A lysine stands in a short loop of the target, flanked by serine and histidine. The target is the transcriptional regulator MraZ from Acetobacteraceae, and its binding site combines this loop with a helix that carries several acidic residues, small hydrophobic ones and an arginine.

Target sequence: MAAEGNPIGGQFRGTYRNRLDAKKRVSVPASFRTVLAGQGLVLRRSSKHNCIEAWPANLFAHDVPAITPNDFNDDEADDSYYVNYADTVDAVPDGEGRLVMDEGLLRFAGIKDSIAFLGKNQIFELWEPQAADDMIEAARIRMQERAAARRAAIANGGAA

Starting minibinder, 64 residues: SPLWEEVRDLMEEALAEGATPEMERAYERFRLQMQNVEENNGGVVDEELETLLAVQFKRFEELV

Predicted complex (target, then binder):
């Protein structure tokens, strides 16, 4: 018997763009639906970027720190309860593979008529498309800078 | 002055002189991002955000 909490089959990879229709519905990419394997999603605001995190429901239950609601004297624990439970949205793709998007989440992410889906291994993110392009380029620049610094450090330290 | 203040001032000056839809979208992305930094990071701009702002600034210059 495989261990409890088996890995999600496959990974979310790649970037896809789909239009948001007038009823605020958007198709989840077919390859992402395959990785989900019938799971629902938990959607929440990213604390770092203006994007929406999309977590497979099983992964959310295992990886997000549990904070019990009975910690009545800890304001940080109480705040985390609101952020991680009350301020999240359960979403299940319908029979056509579409999500009905929450307007508050769309507004938070600056999404108007189109959504970029960014695969990030065990989760994916929903972004305003240009913001996603900007973030990917910025990340690429920083990775190039780190690689150059690492090469310089090796050359100066004589290691290898 | 901090890079984000320079970006803000440039965008607002350009919008006042003649806004295009592309310029308005760029300003909205910037505004949402800085609002998030104020709410979640106490207004602190780290290296990751500085790089992102530089990318946004470069792309905005192409719109002006």
């Amino acid at each position: 018997m495989a261990a409890e909490g088996n890995p999600i089959g496959g990974q979310f990879r790649g970037t896809y763009r789909n239009r948001l229709d007038a009823k605020k519905r958007v198709s989840v990419p077919a390859s992402f639906r395959t990785v989900l394997a019938g799971q629902g999603l938990v959607l929440r605001r990213s604390s770092k970027h203006n994007c929406i995190e999309a977590w497979p429901a099983n992964l959310f239950a295992h990886d997000v720190p549990a904070i019990t609601p009975n910690d009545f004297n800890d304001d940080e624990a109480d705040d985390s309860y609101y952020v991680n439970y009350a301020d999240t949205v359960d979403a299940v793709p319908d029979g056509e593979g579409r999500l009905v998007m929450d307007e508050g989440l769309l507004r938070f992410a600056g999404i108007k008529d189109s959504i970029a889906f960014l695969g990030k291994n065990q989760i994916f993110e929903l972004w305003e498309p240009q913001a996603a392009d900007d973030m990917i380029e910025a990340a690429r620049i920083r990775m190039q800078e780190r690689a150059a610094a690492r090469r310089a450090a090796i050359a100066n330290g004589g290691a290898a | 002055s901090p890079l984000w203040e320079e970006v803000r001032d440039l965008m607002e000056e350009a919008l006042a002189e003649g806004a295009t839809p592309e310029m308005e979208r760029a300003y909205e992305r910037f505004r949402l991002q800085m609002q998030n930094v104020e709410e979640n990071n106490g207004g602190v701009v780290d290296e990751e955000l500085e790089t992102l702002l530089a990318v946004q600034f470069k792309r905005f210059e192409e719109l002006v």

The structures here are modelled rather than measured, and every verdict on binding is a prediction drawn from the modelled interface.

The binder starts with helix 2 beside target K48, N50 and E128, and helix 3 along the target helix that includes D134, A138 and R142. Substitutions are always in the binder. Each variant is built on and compared with the parent, the best design up to that point.

Q: True or false: Q33T strengthens predicted binding to the target.

A: True, predicted binding improves, and the variant becomes the parent. In binder helix 2, Q33 has a backbone hydrogen bond with target N50, which the shorter threonine only grazes. Elsewhere, binder R29 gains a salt bridge to target D134, while binder R59 stops resting against that aspartate. The benefit may come from this rearrangement rather than from any contact of the threonine.

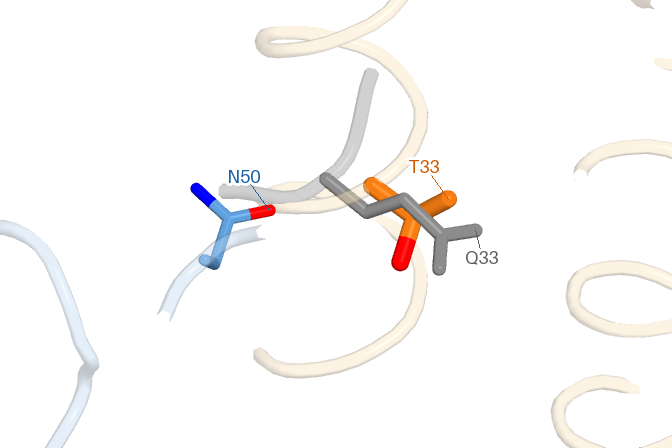
Q33T beside target N50, with the old side chain in gray, the new one in orange and target residues in blue. Dashes in these pictures mark polar contacts in a single prediction; some don't hold up in repeat predictions, and the text doesn't count them.

Q: Can the variant with E48D and L52R out-bind the parent in the model?

A: No, it is predicted to fall far short, and the parent stays. Both positions are in helix 3. Binder E48 pairs with target K48 and touches target R142, while L52 lies against target D134, M135 and A138. The variant has no reliable placement on the target. A long, charged arginine plausibly fits that partly hydrophobic patch poorly, though the shortened acid may share the blame.

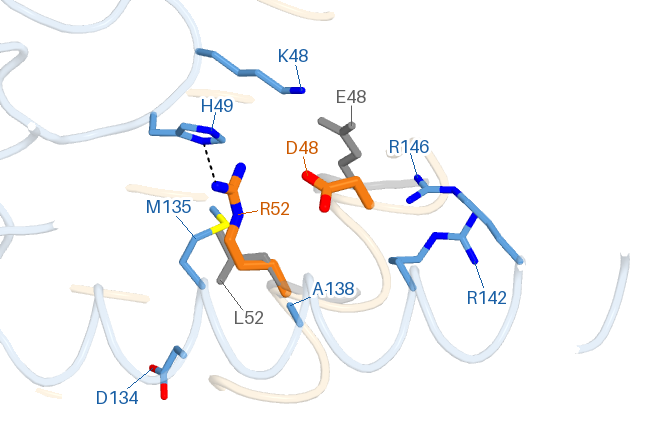
L52R and E48D with target K48, H49, D134, M135, A138 and R142.

Q: Is the combination of N40Q, L49H and K58R predicted to be harmful or helpful?

A: Helpful, apparently, and all three are carried forward. In helix 2, N40 just brushes target S47, whereas the longer glutamine settles against it. In helix 3, neither L49 nor K58 holds a lasting contact. The new histidine leans on target K48 and hydrogen-bonds to its backbone, and the new arginine forms a salt bridge with target E137. Each adds something, so none can take sole credit.

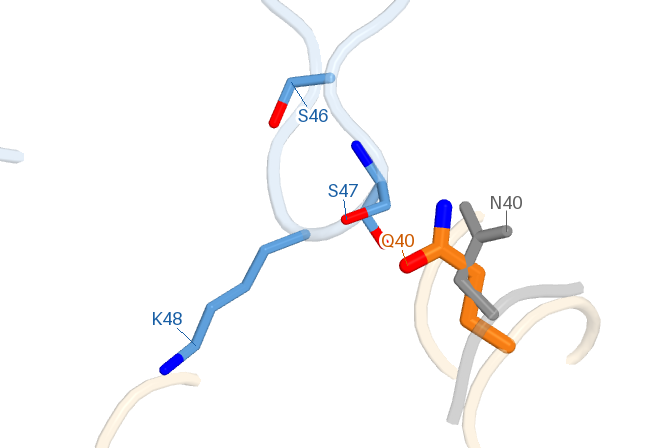
N40Q beside target S46, S47 and K48.

Q: Say we engineer E47A and L52V into the binder. Gain, loss, or no real change in predicted binding?

A: A predicted loss, so neither is kept. Alanine gives up the salt bridge and backbone hydrogen bond between binder E47 and target R142. Valine still meets target M135 and A138 but, being shorter than leucine, no longer reaches D134. Either retreat of helix 3 from the target could explain the result.

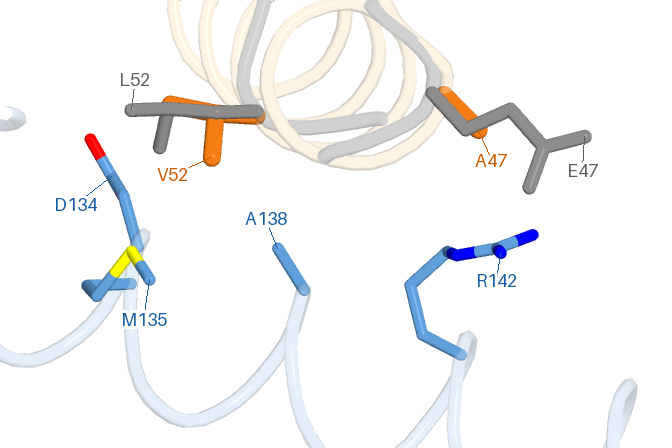
L52V and E47A with target D134, M135, A138 and R142.

Q: Quick question: do L32P and E48D make the binder bind better in the model?

A: No, predicted binding is much worse, and both are dropped. Binder L32 lightly touches target N50, F108, A109 and G110; proline sits against N50 alone. D48 loses the glutamate's hydrogen bond to target H49 but forms salt bridges with target K48, R142 and R146. With the acid still well paired, proline is the likelier culprit, since it lacks the backbone NH that helix 2 would use for hydrogen bonding.

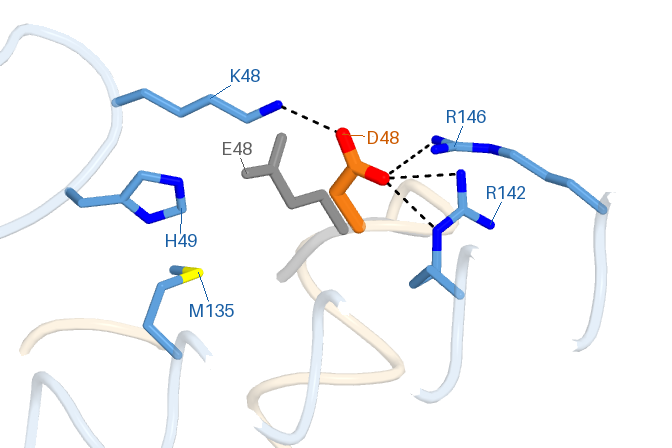
E48D among target K48, H49, M135, R142 and R146.

Q: What's the predicted binding verdict on R8L with A14K?

A: Favorable: stronger predicted binding, making this the new parent. Both positions are in helix 1, and neither engages the target consistently before or after. Binder N36 does newly nestle against target N50, which hints at an indirect effect, but the contacts offer no clear explanation.

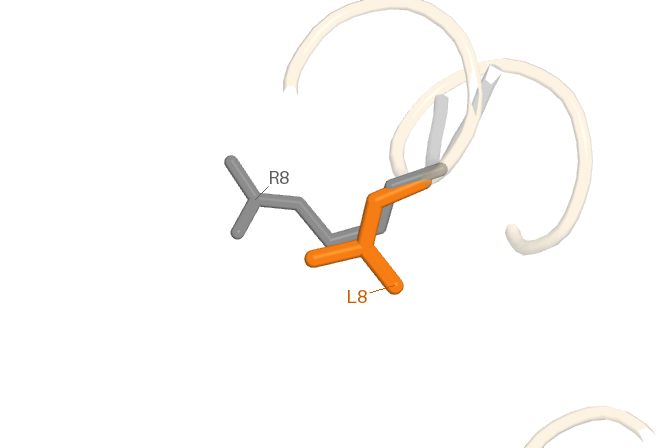
R8L, with no target residue near enough to be drawn.

Q: True or false: R29A, L32A and N36A together strengthen predicted binding.

A: False; predicted binding gets far weaker, and the parent stands. These helix 2 residues cover much of the site. R29 rests on target Q130 and A131 and pairs with D134, L32 meets target N50, and N36 touches N50 and hydrogen-bonds to the backbone of target K48. Alanines offer no charge, polar group or reach, and the model finds no convincing complex. This face seems important, although individual shares remain unknown.

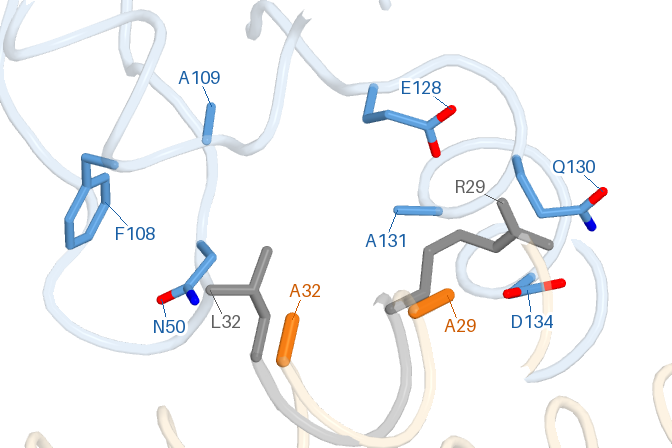
R29A and L32A with target N50, F108, A109, E128, Q130, A131 and D134.

Q: Can a variant carrying R29W, L32M and L52D out-bind the parent in the model?

A: No, it falls far short in the prediction and is discarded. Again the binder has no dependable position. Tryptophan cannot reproduce R29's salt bridge to target D134, and aspartate puts a negative charge where L52 lies against that same acid and the nonpolar M135 and A138. Methionine for L32, beside target N50, looks milder, but its effect cannot be separated.

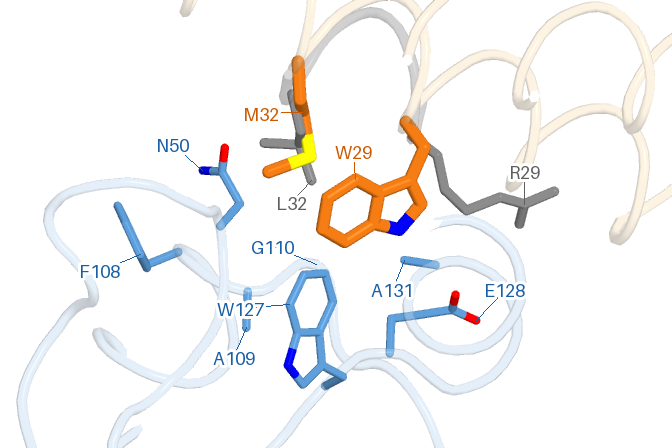
R29W and L32M with target N50, F108, A109, G110, W127, E128 and A131.

Q: Is E39D predicted to be harmful or helpful?

A: Neither, apparently, so the parent keeps E39. This helix 2 position makes no persistent contact with the target as either acid. Shortening the side chain while keeping its charge presumably leaves the interface undisturbed.

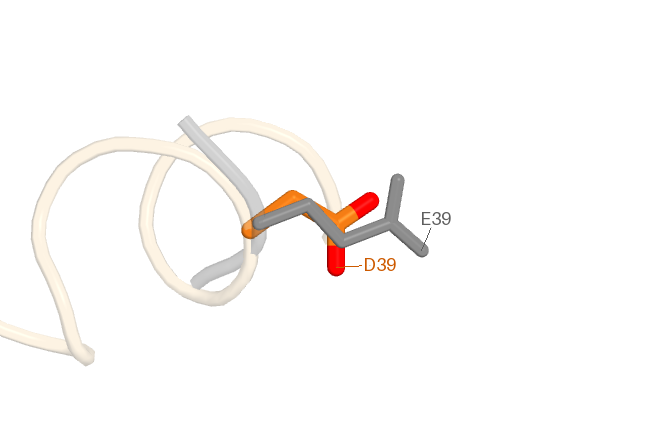
E39D, with no target residue within drawing range.

Q: Say we introduce P2A, E13R and R25G. Is the prediction a gain, a loss, or no real change?

A: A gain in predicted binding, and all three join the parent. Positions 2 and 13 in helix 1 and position 25 in helix 2 stay out of regular contact with the target. Elsewhere, binder E47 trades an unfavorable approach to target E145 for a salt bridge with R142, binder Q56 hydrogen-bonds to target D134, and binder E48 loses its packing and backbone hydrogen bond with R142. How the substitutions produce these shifts is unclear.

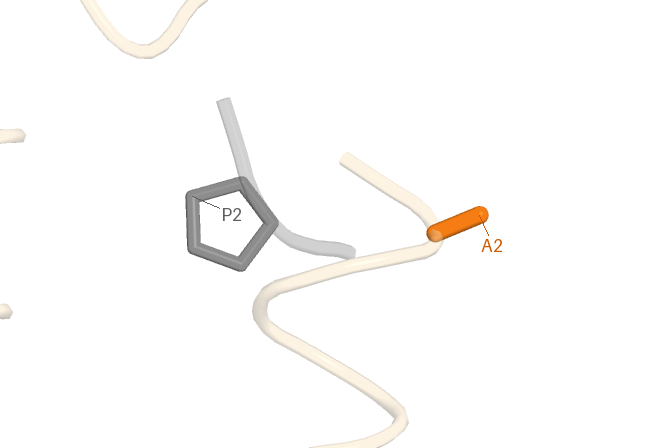
P2A, with the old binder laid onto the new pose and no target residue close enough to show.

Q: Briefly, do L52H and R59Q improve binding in the model?

A: No, the variant is predicted to bind much worse and is set aside. In the parent, L52 covers target D134, M135 and A138, and R59, further along helix 3, forms a salt bridge with D134. Histidine is more polar than leucine and glutamine lacks arginine's charge, so both holds probably weaken. No trustworthy arrangement of the complex emerges.

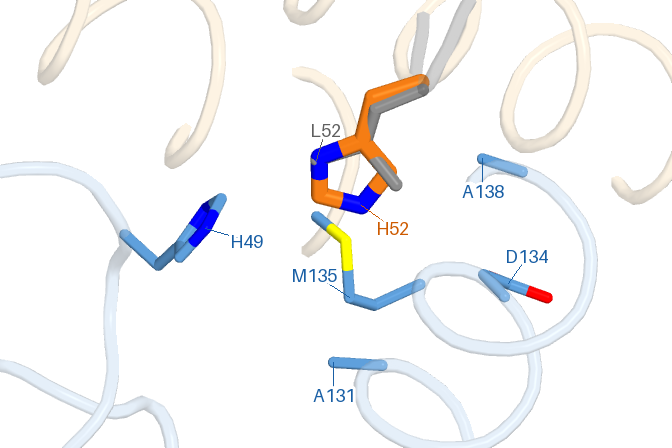
L52H with target H49, A131, D134, M135 and A138.

Q: What's the model's verdict on V37I, N41R and E61M?

A: Favorable: predicted binding is stronger, and this variant becomes the parent. Position 37 in helix 2 and position 61 in helix 3 remain off the interface, while R41, unlike the asparagine, skims target S47 and K48. Binder Q40 gains contact with target F108, and binder E48 packs against target R142 again. Binder E47, however, loses its bridge to R142 and sits near the like-charged target E145. The added packing may outweigh that cost.

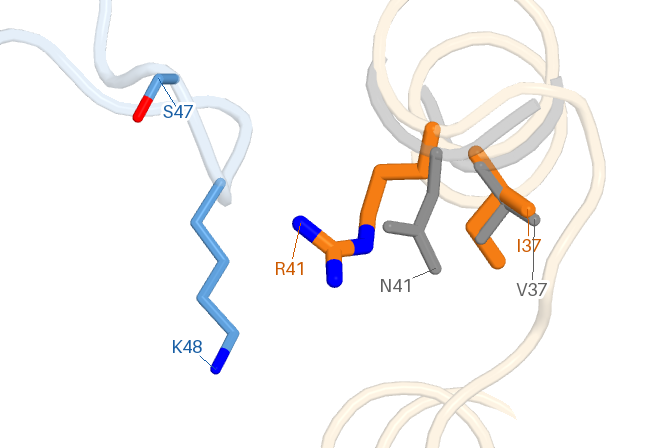
N41R and V37I near target S47 and K48.

Q: True or false: Q40N, M61K and V64A strengthen predicted binding.

A: False; predicted binding gets weaker, so the parent is retained. Binder Q40 hydrogen-bonds to the backbone of target S46 and fits against S47 and F108. Asparagine, one carbon shorter, keeps only a faint touch on F108, and binder E48 also loses its packing against target K48. Positions 61 and 64 have no stable target contacts, making lost reach at 40 the simplest reading.

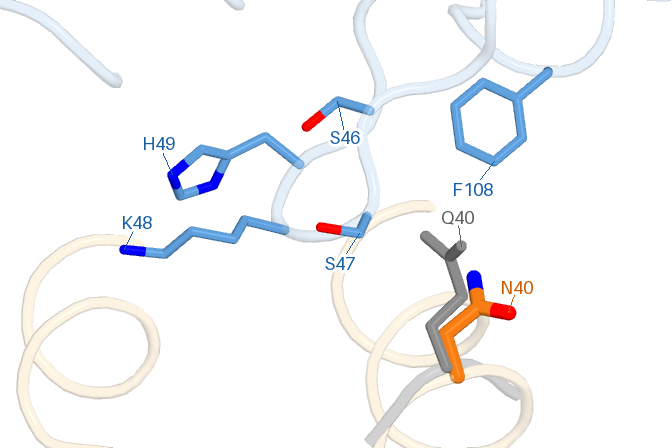
Q40N with target S46, S47, K48, H49 and F108.

Q: Can the Q40L, D46Y and T51Q variant out-bind the parent in the model?

A: No, its predicted binding is far weaker, and nothing is kept. Leucine loses Q40's hydrogen bond and scarcely meets target S47. In the binder's loop, tyrosine abandons D46's salt bridge with target K48. Q51 touches target A138, I141 and R142 just as threonine does. Binder E48 and H49 also loosen their hold on the target loop, so the damage appears concentrated there.

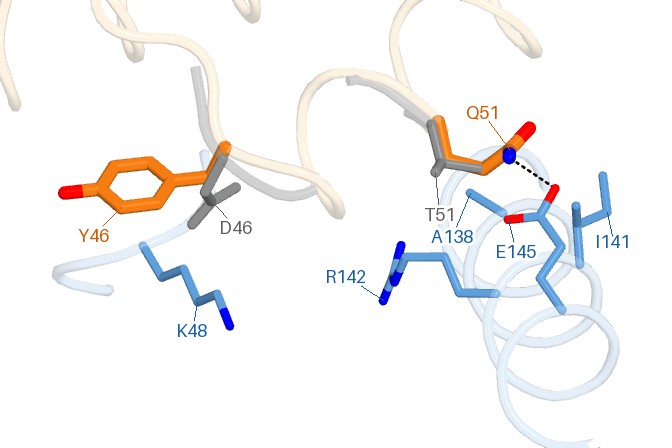
T51Q and D46Y with target K48, A138, I141, R142 and E145.

Q: Is H49L harmful or helpful to predicted binding?

A: Neither, apparently, and histidine stays. Leucine still lies against target K48 but loses the hydrogen bond to its backbone and the contact with target H49. Meanwhile binder E47 leaves target E145 and pairs with R142. Either that compensates, or the histidine's extra contacts matter little here.

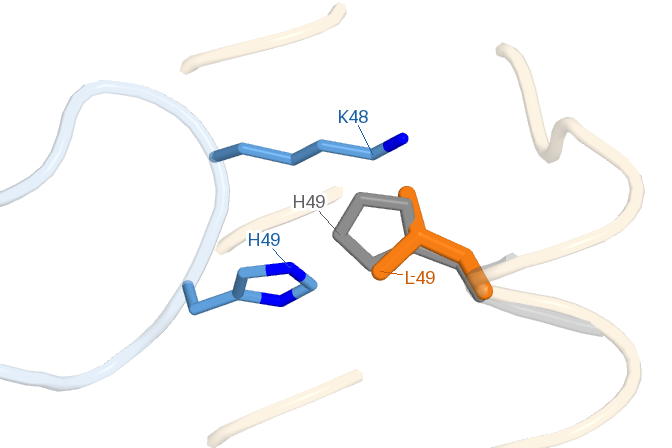
Binder H49L beside target K48 and H49.

Q: Say we make R29Q, L32P and E47D. Gain, loss, or no real change in the prediction?

A: A large predicted loss, leaving the parent in place. Q29 hydrogen-bonds to target E128 and touches Q130 but cannot make arginine's salt bridge to D134. P32 hardly meets target N50, and binder Q40 loses its hydrogen bond to target S46. D47 gains a salt bridge with target R142, yet that seems too little to offset the lost charge and a proline within helix 2.

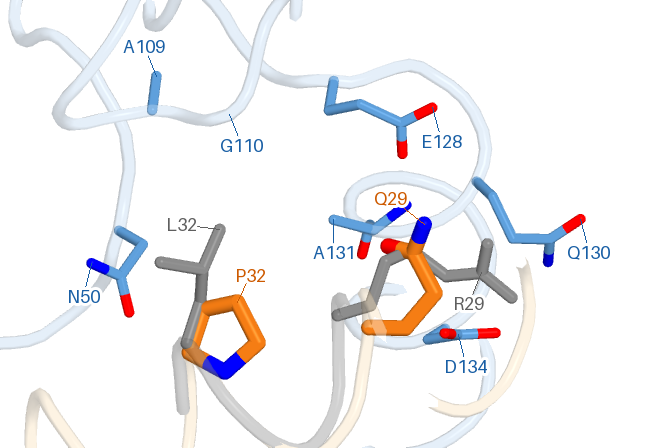
R29Q and L32P with target N50, A109, G110, E128, Q130, A131 and D134.

Q: In short, do R29H, L32S and Q40N make the modelled binding better?

A: No, predicted binding drops sharply, and the parent remains. H29 keeps contact with target Q130 and A131 and hydrogen-bonds to E128, but the D134 salt bridge is gone. Serine loses leucine's light touches on target A109 and G110, and N40 only brushes target S47. Helix 2 seems to lose its grip at several points even without a proline.

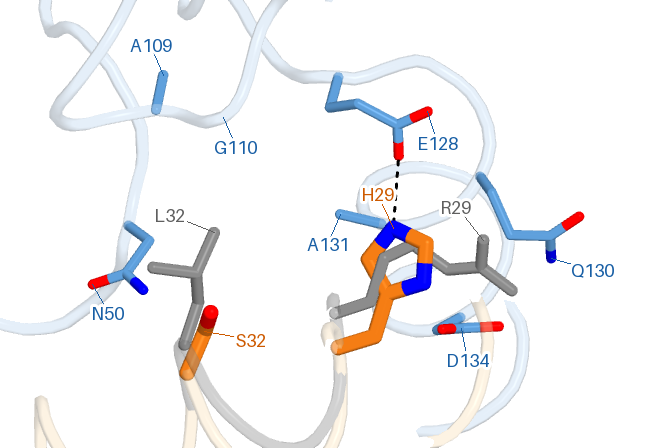
R29H and L32S with target N50, A109, G110, E128, Q130, A131 and D134.

Q: What's the predicted verdict on R29M, R41I and E47Y?

A: Unfavorable: much weaker predicted binding, so none is adopted. Methionine moves to target G110 and E128, giving up arginine's salt bridge to D134, and binder Q56 loses its hydrogen bond to that aspartate. I41 touches the target loop only slightly, as R41 does. Y47 replaces a repulsion with a hydrogen bond to target E145 and leans on R142. That looks beneficial, so the losses around D134 are the likelier cause.

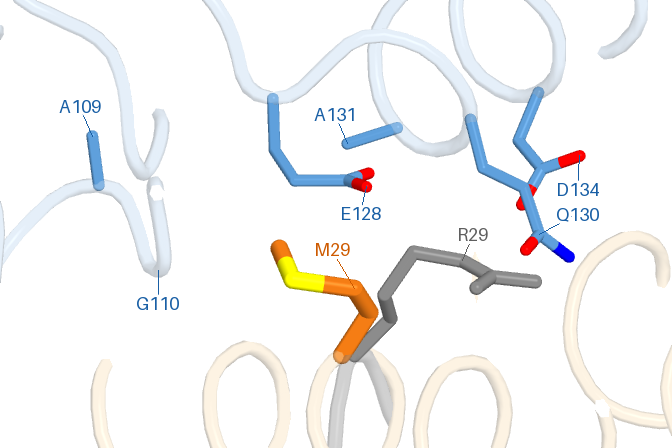
R29M with target A109, G110, E128, Q130, A131 and D134.

The best design overall is the parent formed by adding V37I, N41R and E61M. It also carries P2A, R8L, E13R, A14K, R25G, Q33T, N40Q, L49H and K58R. Its modelled interface is confident, and it is predicted to bind far better than the starting design.

Final sequence: SALWEEVLDLMERKLAEGATPEMEGAYERFRLTMQNIEEQRGGVVDEEHETLLAVQFRRFMELV

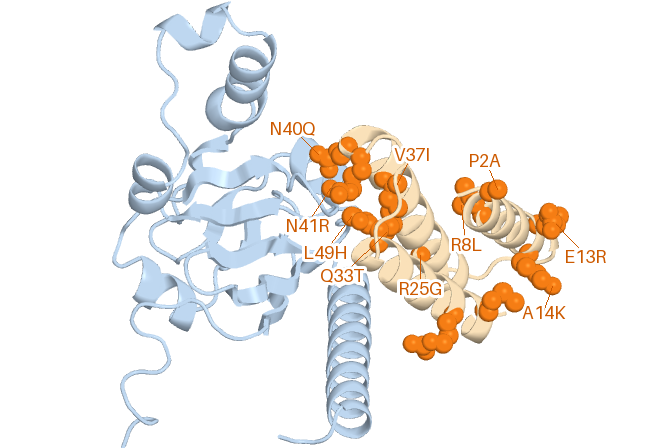
The whole final complex, with the target in pale blue, the binder in pale orange and side chains that differ from the start as orange spheres.

For this target, the predictions favor positive charge facing the acidic helix: binder R29 and R59 pair with target D134, supported by binder Q56, and R58 pairs with target E137. Beside them, binder T51, L52 and V55 cover the surface around target A138, with leucine the preferred fit at 52.

At the target's loop, they favor acids at binder 46 and 48 to meet target K48, with E48 also reaching target R142. Binder N36 and Q40 supply amides that hydrogen-bond to the loop's backbone, and position 40 appears to need glutamine's length. Position 49 accepts histidine or leucine.

The predictions argue against removing the charge at 29, replacing L32 (notably with helix-breaking proline), putting smaller, polar or charged residues at 52, and shortening Q40 or making it nonpolar. Each of these warnings rests on variants with several substitutions, so it reflects a recurring pattern rather than an isolated effect.